# Antibody Fv variants against a putative Zn-dependent protease

The target is a putative Zn-dependent protease from Actinomycetes.

Target sequence: MDTLLLEFERGRMYFEAKDYIGAARVLAEVVEAAPEQTGARLLLARAYYHSAQLRRAEAELRRVLERDPADTYACLLLGRTLQRQNRHREAQPYLRMHAAMTGAPESYGSSGSSGASGSSGASGDAAPA

Starting Fv, numbered sequentially along each chain: VH: QVQLQESGPGLVKPSETLSLTCTVSGFSISYQYWHWVRQAPGKGLEWLGVIITNGKTYYNTPFTSRLTISVDTSKNQFSLKLSSVTAADTAVYYCARIRFRSGLHWGQGTLVTVSS VL: EIVLTQSPDFQSVTPKEKVTITCRASQSVVKYFHWYQQKPDQSPKLLIKHATTLVSGIPSRFSGSGSGTDFTLTINSLEAEDAATYYCQQFYKVSLTFGQGTKLEIK

Predicted structure:
């Protein structure tokens, strides 16, 4: 059994137990050891997101999208990560891209812009599980 | 401060079962890898096995028929049982914790002598 | 099983000299590899983690290099307190293995 795979599973155990800080500590070392493993990087970003380490979540999600610009989940989570930082204008392209790729309704947050036209359904979107 | 302390009989008769307990203090044993390693007098280090707190175990191949590692989360302890011992099982026994990228954190070690 | 073979088994060394210990793995362990120091009647002590990273609190005269199958521990200016047995260890597989050890003594 490879130690790296087993360590990833240990990070998942922390995550499933909702110990997101613990999950992030384990998974950050997994990602450092195998930076090409997108599954581990996505779980790390989720752990950062759920532990309110939003800048760290953003950094990991941008790295996922550098390797695969069409990662639908990373687009959604990056958009939500930016919304939680009150960066609604920066979030919009990623949320629109996710909607276009999945056929889901677009979700717009309120912004300081003068035009909140179109769908105002941002209230229905929950953080991904 | 993580601390690991081995305890158990220092003398075991041939054919009996060697039984040791490692008491962990300074943090919870949950979601960790708990190892047993031994060192016969004048010899090198020999890995015996590991348990994850969820009960999954991995044993070194020569020991798979004789070795049991278990965990008691309520006591923050994990244990070693090695059955059918011979003089070849005389060694210092270490419990240890591994953290990925941080190496083994070792207990003090306890000498177990197998003798009539 | 991943076998680690150290060289030399034993070396008698004059203080202030450079010491090199090697460890060869029977298959690639990438950098999932550690060096330990063990003094008599003590537990092993981690010196170098992940082949090259000096552990906090370890003197800078210690260094590690290598990846894959060939690894080296270097002590750049030996001190008397460095007399010990040194072990390499792989953790690429969950079944941990150690080298046979290298004993350093002071002349």
């Amino acid at each position: 059994m490879d130690t790296l795979l087993l360590e990833f599973e240990r990070g998942r155990m922390y995550f499933e137990a909702k110990d997101y800080i613990g999950a992030a500590r384990v998974l950050a070392e997994v990602v450092e050891a195998a930076p090409e493993q997108t599954g581990a990087r996505l779980l790390l970003a989720r752990a950062y997101y759920h532990s309110a380490q939003l800048r760290r979540a953003e950094a990991e999600l941008r790295r996922v999208l550098e390797r695969d610009p069409a990662d639908t989940y990373a687009c959604l989570l990056l958009g939500r990560t930016l919304q939680r930082q009150n960066r609604h204008r920066e979030a919009q392209p990623y949320l629109r891209m996710h909607a276009a790729m999945t056929g889901a309704p677009e979700s717009y947050g309120s912004s300081g812009s003068s035009g909140a036209s179109g769908s105002s359904g941002a209230s229905g979107d929950a953080a991904p599980a | 401060q993580v601390q690991l302390q081995e305890s158990g009989p220092g003398l075991v008769k041939p054919s009996e079962t060697l039984s040791l307990t490692c008491t962990v203090s300074g943090f919870s044993i949950s979601y960790q890898y708990w190892h047993w390693v031994r060192q016969a007098p004048g010899k090198g280090l020999e890995w015996l096995g590991v348990i994850i707190t969820n009960g999954k175990t991995y044993y070194n191949t020569p020991f798979t028929s004789r070795l049991t590692i278990s965990v008691d989360t309520s006591k923050n302890q994990f244990s070693l049982k090695l059955s059918s011992v011979t003089a070849a099982d005389t060694a210092v026994y270490y419990c240890a914790r591994i953290r990925f990228r941080s190496g083994l954190h070792w207990g003090q070690g306890t000498l177990v002598t197998v003798s009539s | 099983e991943i076998v680690l073979t150290q060289s030399p088994d034993f070396q008698s060394v004059t203080p202030k000299e450079k010491v090199t210990i090697t460890c060869r793995a029977s298959q690639s362990v990438v950098k999932y590899f550690h060096w330990y120091q063990q003094k008599p009647d003590q537990s092993p002590k981690l010196l170098i983690k992940h082949a090259t990273t000096l552990v906090s609190g370890i003197p800078s005269r210690f260094s590690g290099s290598g990846s894959g199958t060939d690894f080296t521990l270097t002590i750049n200016s030996l001190e008397a307190e460095d007399a010990a047995t040194y072990y390499c260890q792989q953790f690429y597989k969950v079944s941990l293995t150690f080298g046979q050890g290298t004993k350093l003594e002071i002349k």

All structures here are modelled, and every effect on binding is predicted rather than measured.

## 1. VH Tyr58Ile and Phe100Lys

What VH Tyr58Ile and Phe100Lys produce is far weaker predicted binding. In the starting design, which remains the incumbent, Phe100 of CDR-H3 lies against target Thr3, Leu4, Glu7, Glu29 and Ala33, while Tyr58 of CDR-H2 grazes target Met1. The variant cannot be placed reliably. Lost aromatic packing is a plausible cause, but neither mutation is isolated.

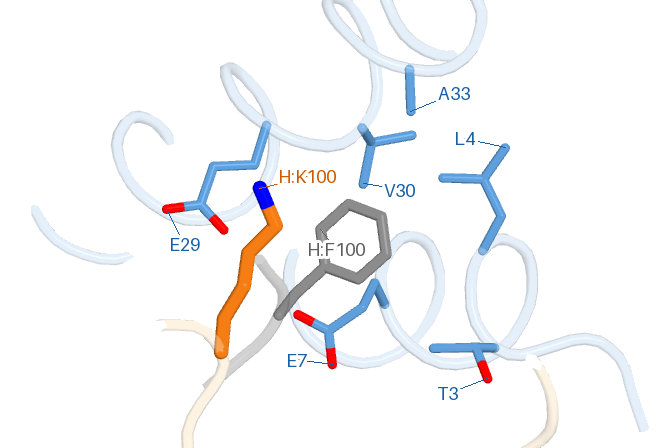
VH Phe100Lys, old side chain gray and new orange, with target Thr3, Leu4, Glu7, Glu29, Val30 and Ala33 in blue. Dashes in these pictures mark polar contacts in a single prediction; the discussion ignores those that don't recur across predictions.

## 2. VH Phe100Arg and VL Lys93His

VH Phe100Arg with VL Lys93His leaves the Fv a much weaker predicted binder. The pair removes the same phenyl ring, along with the CDR-L3 lysine that forms a salt bridge to target Asp2. No dependable binding geometry emerges, and either loss could be responsible.

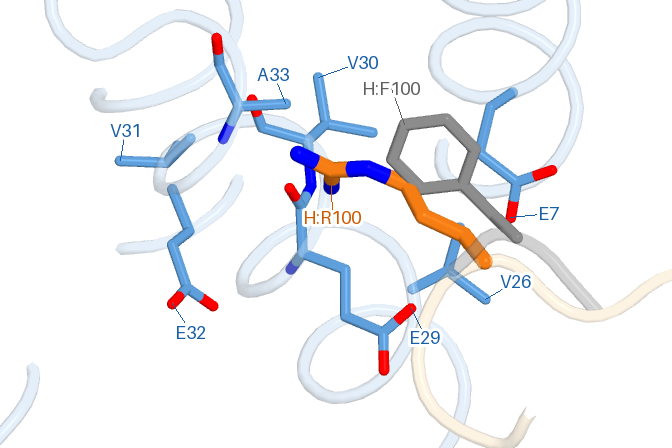
VH Phe100Arg, laid onto the earlier design's pose, near target Glu7, Glu29, Glu32 and Ala33.

## 3. VL Val94Tyr

VL Val94Tyr is worth a look, because it impairs predicted binding. The CDR-L3 valine rests against target Leu6 while its backbone hydrogen-bonds to Met1 and Thr3. Tyrosine may be too bulky for this arrangement, although the variant's placement is uncertain.

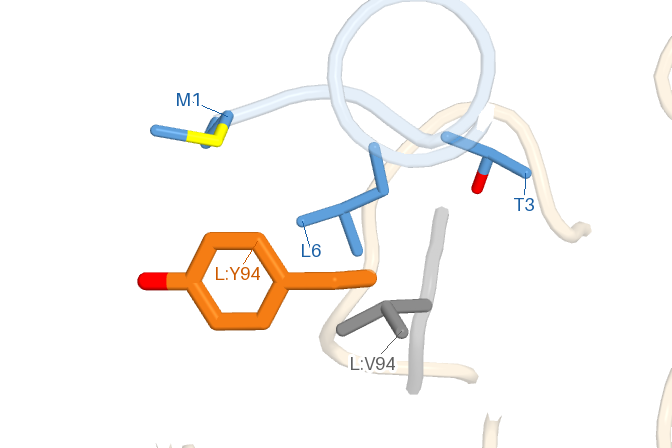
VL Val94Tyr with target Met1, Thr3 and Leu6.

## 4. VL Tyr32Ile

What VL Tyr32Ile produces is weaker computed binding. The CDR-L1 tyrosine only brushes target Leu4 and Ala33, and the variant has no trustworthy pose, so the contacts explain little. A flat ring may cover this patch better than a shorter, branched side chain.

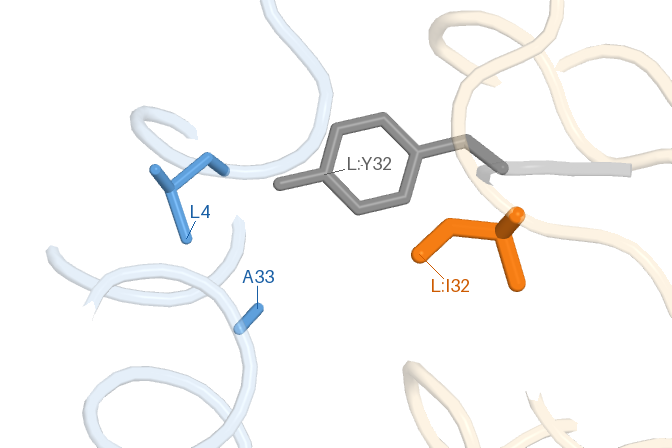
VL Tyr32Ile with target Leu4 and Ala33.

## 5. VH Ile52Glu

VH Ile52Glu is expected to leave the Fv a weaker binder. The CDR-H2 isoleucine makes a hydrophobic contact with target Leu6. The variant's orientation is unresolved, but stripping water from a carboxylate to set it against leucine would probably be costly.

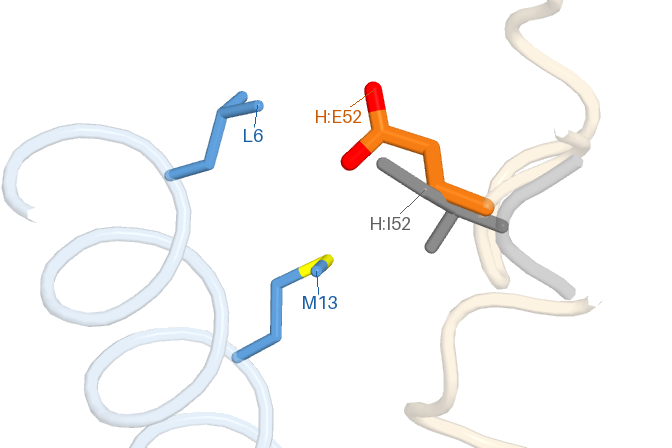
VH Ile52Glu with target Leu6 and Met13.

## 6. VH Thr53Pro

VH Thr53Pro merits a look, because it greatly improves predicted binding. Threonine makes no lasting contact, whereas proline settles against Arg10 and Met13 on a target helix. Its nonpolar ring suits methionine and the aliphatic stem of arginine, and may also stiffen CDR-H2. This variant becomes the incumbent.

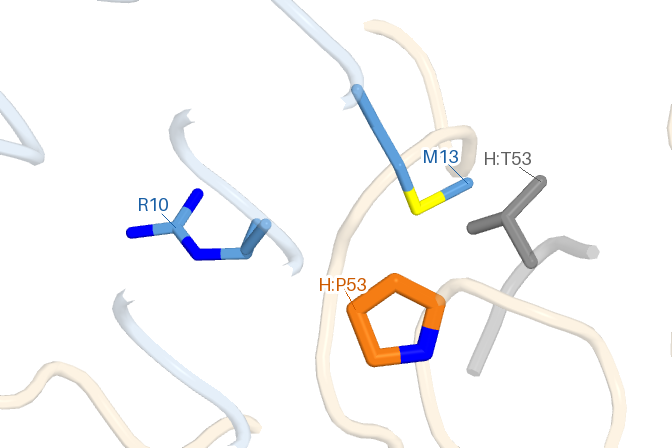
VH Thr53Pro, with the old binder laid onto the new pose, beside target Arg10 and Met13.

## 7. VH Ile52Phe

What VH Ile52Phe produces is much weaker modelled binding. Although larger, phenylalanine only skims target Leu6, where isoleucine fits closely, and VH Tyr33 loses a hydrogen bond to target Glu7. Together with step 5, this suggests that both shape and nonpolar character matter here.

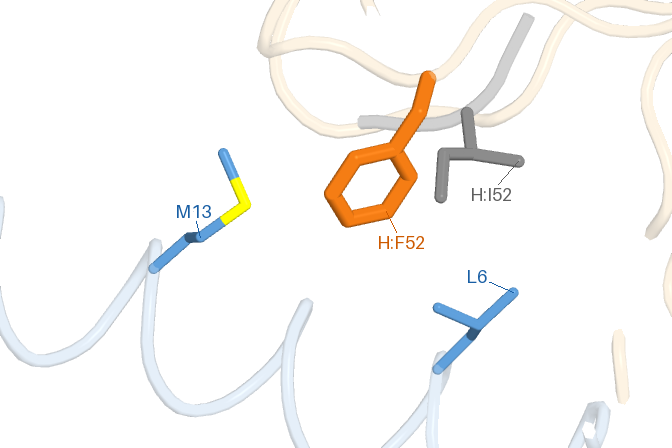
VH Ile52Phe with target Leu6 and Met13.

## 8. VL Phe91Tyr

VL Phe91Tyr leaves the Fv a stronger predicted binder and is carried forward. Either residue hydrogen-bonds to target Thr3 through the CDR-L3 backbone, and the added hydroxyl finds no evident partner on the target. Elsewhere, VH Arg101 loses its packing against target Glu29. These contacts do not account for the gain.

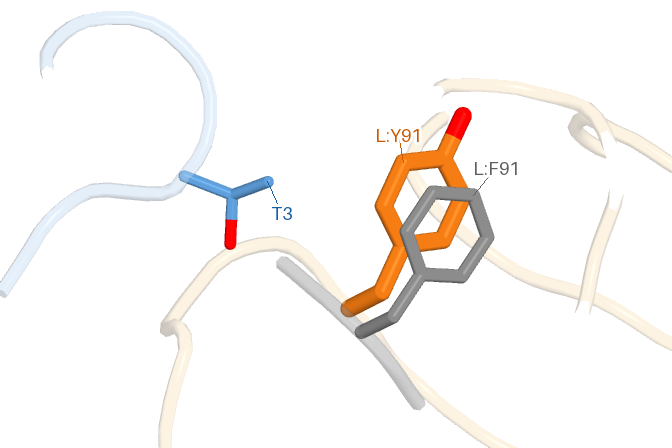
VL Phe91Tyr with target Thr3.

## 9. VL Tyr91Asp

VL Tyr91Asp deserves attention, because it impairs computed binding. The backbone bond to target Thr3 survives, but CDR-H3 changes partners. VH Arg101 gives up its salt bridge to target Glu29 and its contact with Glu32, turning to Asp2, Thr3 and Leu4, while VH Phe100 comes away from Thr3. The new negative charge may draw the arginine out of position.

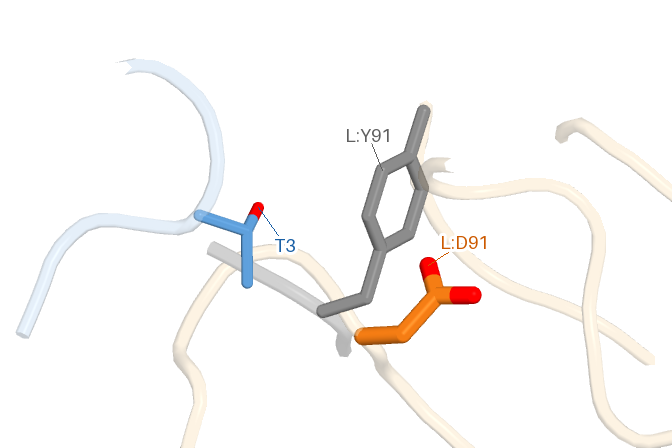
VL Tyr91Asp with target Thr3.

## 10. VL Val94Asn

What VL Val94Asn produces is far weaker predicted binding. Asparagine still meets target Leu6, but the backbone hydrogen bonds to Met1 and Thr3 disappear. VL Lys93 loses its salt bridge to target Asp2, and VH Ile52 and Tyr58 part from target Leu6 and Met1, respectively. New packing of VL Tyr32 and Tyr91 against target Thr3 does not compensate. Compact, nonpolar valine seems to keep CDR-L3 aligned with the target's N-terminus.

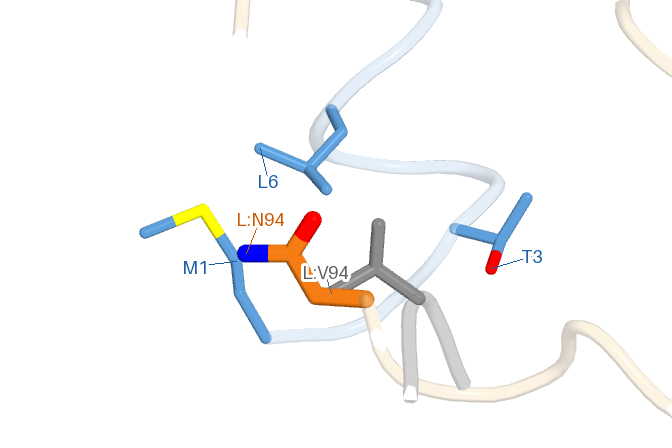
VL Val94Asn with target Met1, Thr3 and Leu6.

## 11. VL Lys93Tyr

VL Lys93Tyr leaves the Fv about as good a binder, by prediction. Tyrosine lies against target Asp2 in place of the salt bridge, and the backbone bond to Thr3 persists. The charge pair therefore appears replaceable, though the incumbent keeps its lysine.

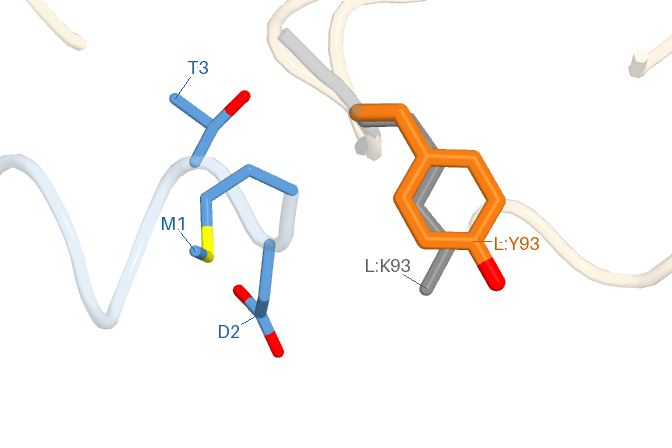
VL Lys93Tyr with target Met1, Asp2 and Thr3.

## 12. VH Tyr31Leu and Phe100Pro

VH Tyr31Leu with Phe100Pro is worth a look, because it severely impairs predicted binding. In CDR-H1, leucine preserves the backbone bond to target Arg10 and the packing against Met13 and Tyr14. Proline retains target Thr3 and Glu7 but no longer reaches Leu4, Glu29 or Ala33, and new contacts from VH Tyr33 and Arg101 do not rescue the variant. The smaller CDR-H3 footprint is the likelier cause, although the mutations are not tested separately.

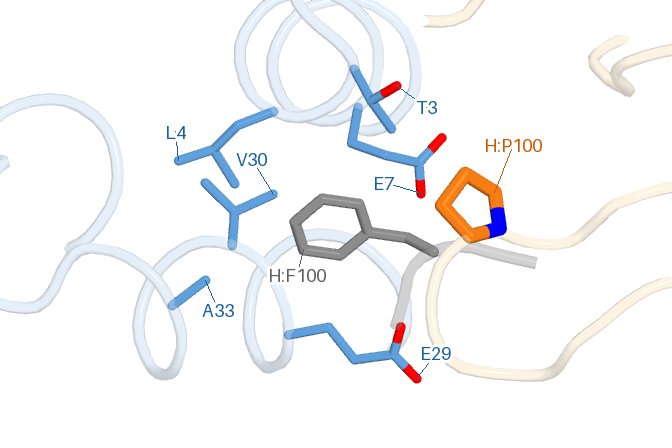
VH Phe100Pro with target Thr3, Leu4, Glu7, Glu29, Val30 and Ala33.

## 13. VL Tyr32Phe

What VL Tyr32Phe produces is essentially unaltered modelled binding, and the incumbent stands. Phenylalanine sits more fully against target Leu4 and Ala33 than tyrosine does. Read alongside step 4, this suggests that the ring is useful and the hydroxyl dispensable.

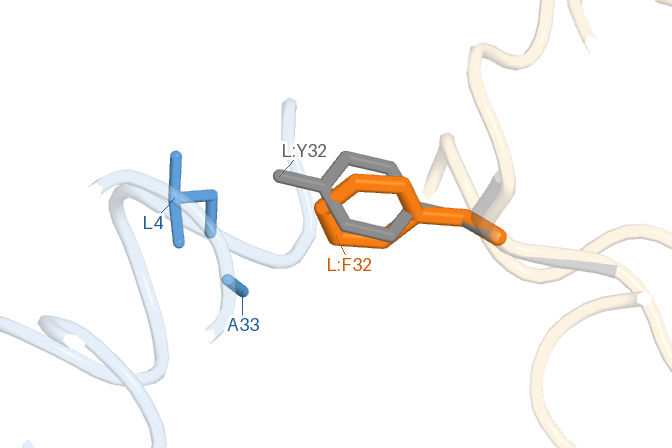
VL Tyr32Phe with target Leu4 and Ala33.

## 14. VH Ile98Leu and VL Tyr92Lys

VH Ile98Leu with VL Tyr92Lys leaves the Fv a stronger predicted binder, and both mutations enter the incumbent. The CDR-L3 lysine adds a salt bridge to target Asp2 and keeps the backbone-to-backbone bond with Thr3, though another hydrogen bond to Thr3 lapses. In CDR-H3, leucine just reaches target Thr3, where isoleucine has no stable contact. VH Tyr33, VH Arg101 and VL Tyr32 gain packing against target Glu7, Ala33 and Leu4, respectively. Charge pairing is a reasonable explanation, but neither mutation can be credited alone.

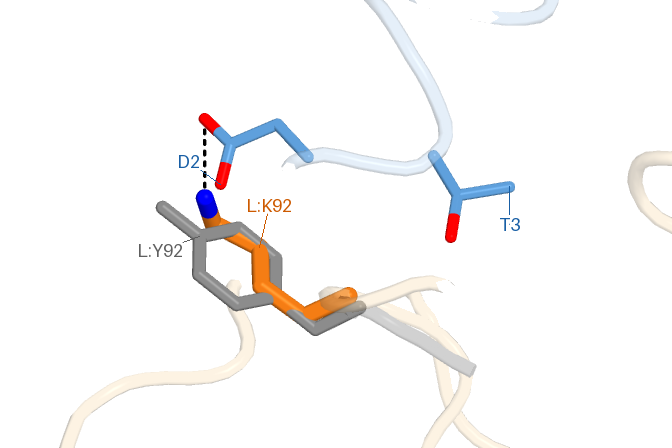
VL Tyr92Lys with target Asp2 and Thr3.

## 15. VL Tyr91Ser

VL Tyr91Ser merits a look, because it hardly moves predicted binding. Serine keeps the backbone bond to target Thr3 but loses the ring's packing there. Some contacts elsewhere fade, while VH Asn54 meets target Met13 and VH Arg101 pairs with target Glu32. Bulk seems optional here, and a neutral hydroxyl-bearing residue may suffice. The incumbent retains tyrosine.

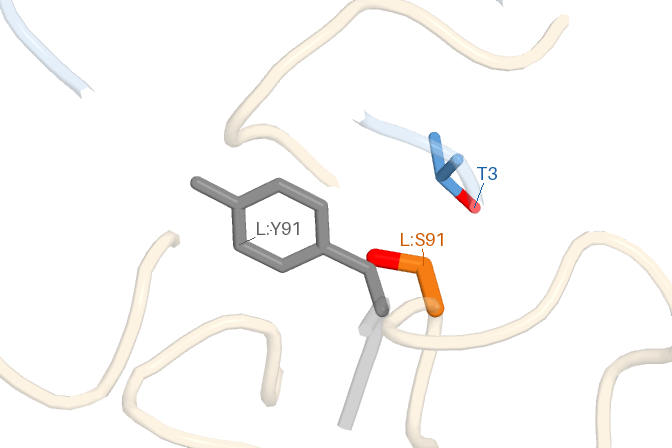
VL Tyr91Ser with target Thr3.

## 16. VH Gln32Leu and Arg101Asn

What VH Gln32Leu and Arg101Asn produce is far weaker computed binding. In CDR-H1, leucine cannot make glutamine's hydrogen bond to target Tyr14 and merely grazes Arg10. In CDR-H3, arginine spans target Glu29, Glu32 and Ala33 and forms a salt bridge with Glu29, whereas short, neutral asparagine scarcely reaches them. Either polar loss could contribute, and neither mutation is kept.

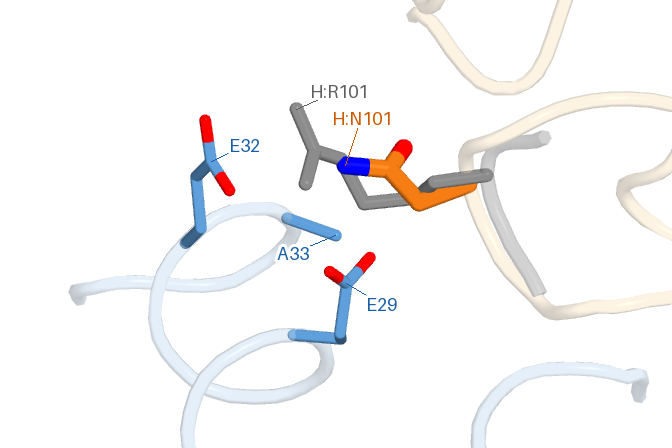
VH Arg101Asn with target Glu29, Glu32 and Ala33.

## The resulting design and the target's preferences

The best design of the series carries VH Thr53Pro and Ile98Leu with VL Phe91Tyr and Tyr92Lys. Its interface is confidently modelled, and its predicted binding is far better than that of the starting Fv.

Final sequence: VH: QVQLQESGPGLVKPSETLSLTCTVSGFSISYQYWHWVRQAPGKGLEWLGVIIPNGKTYYNTPFTSRLTISVDTSKNQFSLKLSSVTAADTAVYYCARLRFRSGLHWGQGTLVTVSS VL: EIVLTQSPDFQSVTPKEKVTITCRASQSVVKYFHWYQQKPDQSPKLLIKHATTLVSGIPSRFSGSGSGTDFTLTINSLEAEDAATYYCQQYKKVSLTFGQGTKLEIK

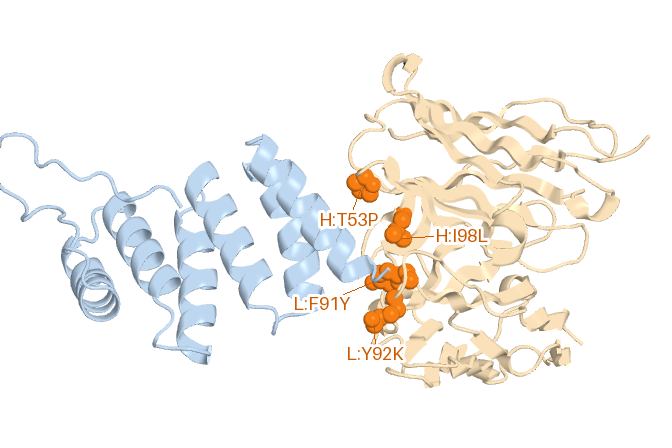
The final complex, target pale blue and binder pale orange, with side chains that differ from the start as orange spheres.

At the target's N-terminus, the predictions favor backbone hydrogen bonds from VL residues 91 to 94, with compact valine at 94 and tyrosine or serine at 91. Lysine at VL 92, facing target Asp2, is favored in company with VH Leu98, while VL 93 accepts lysine or tyrosine.

Along the target helix from Leu6 to Tyr14, they favor closely fitting nonpolar residues, VH Ile52 and Pro53, beside the packing and hydrogen bonds of VH Tyr31, Gln32 and Tyr33. Around target Leu4 and Ala33, they favor aromatic rings at VL 32 and VH 100, with the long, positive VH Arg101 reaching the nearby glutamates. The evidence for VH 32, 100 and 101 comes only from paired mutations.

The predictions disfavor acidic residues at VH 52 and VL 91, large rings at VH 52 and VL 94, asparagine at VL 94, and replacement of the rings that cover target Leu4 and Ala33 with nonaromatic side chains.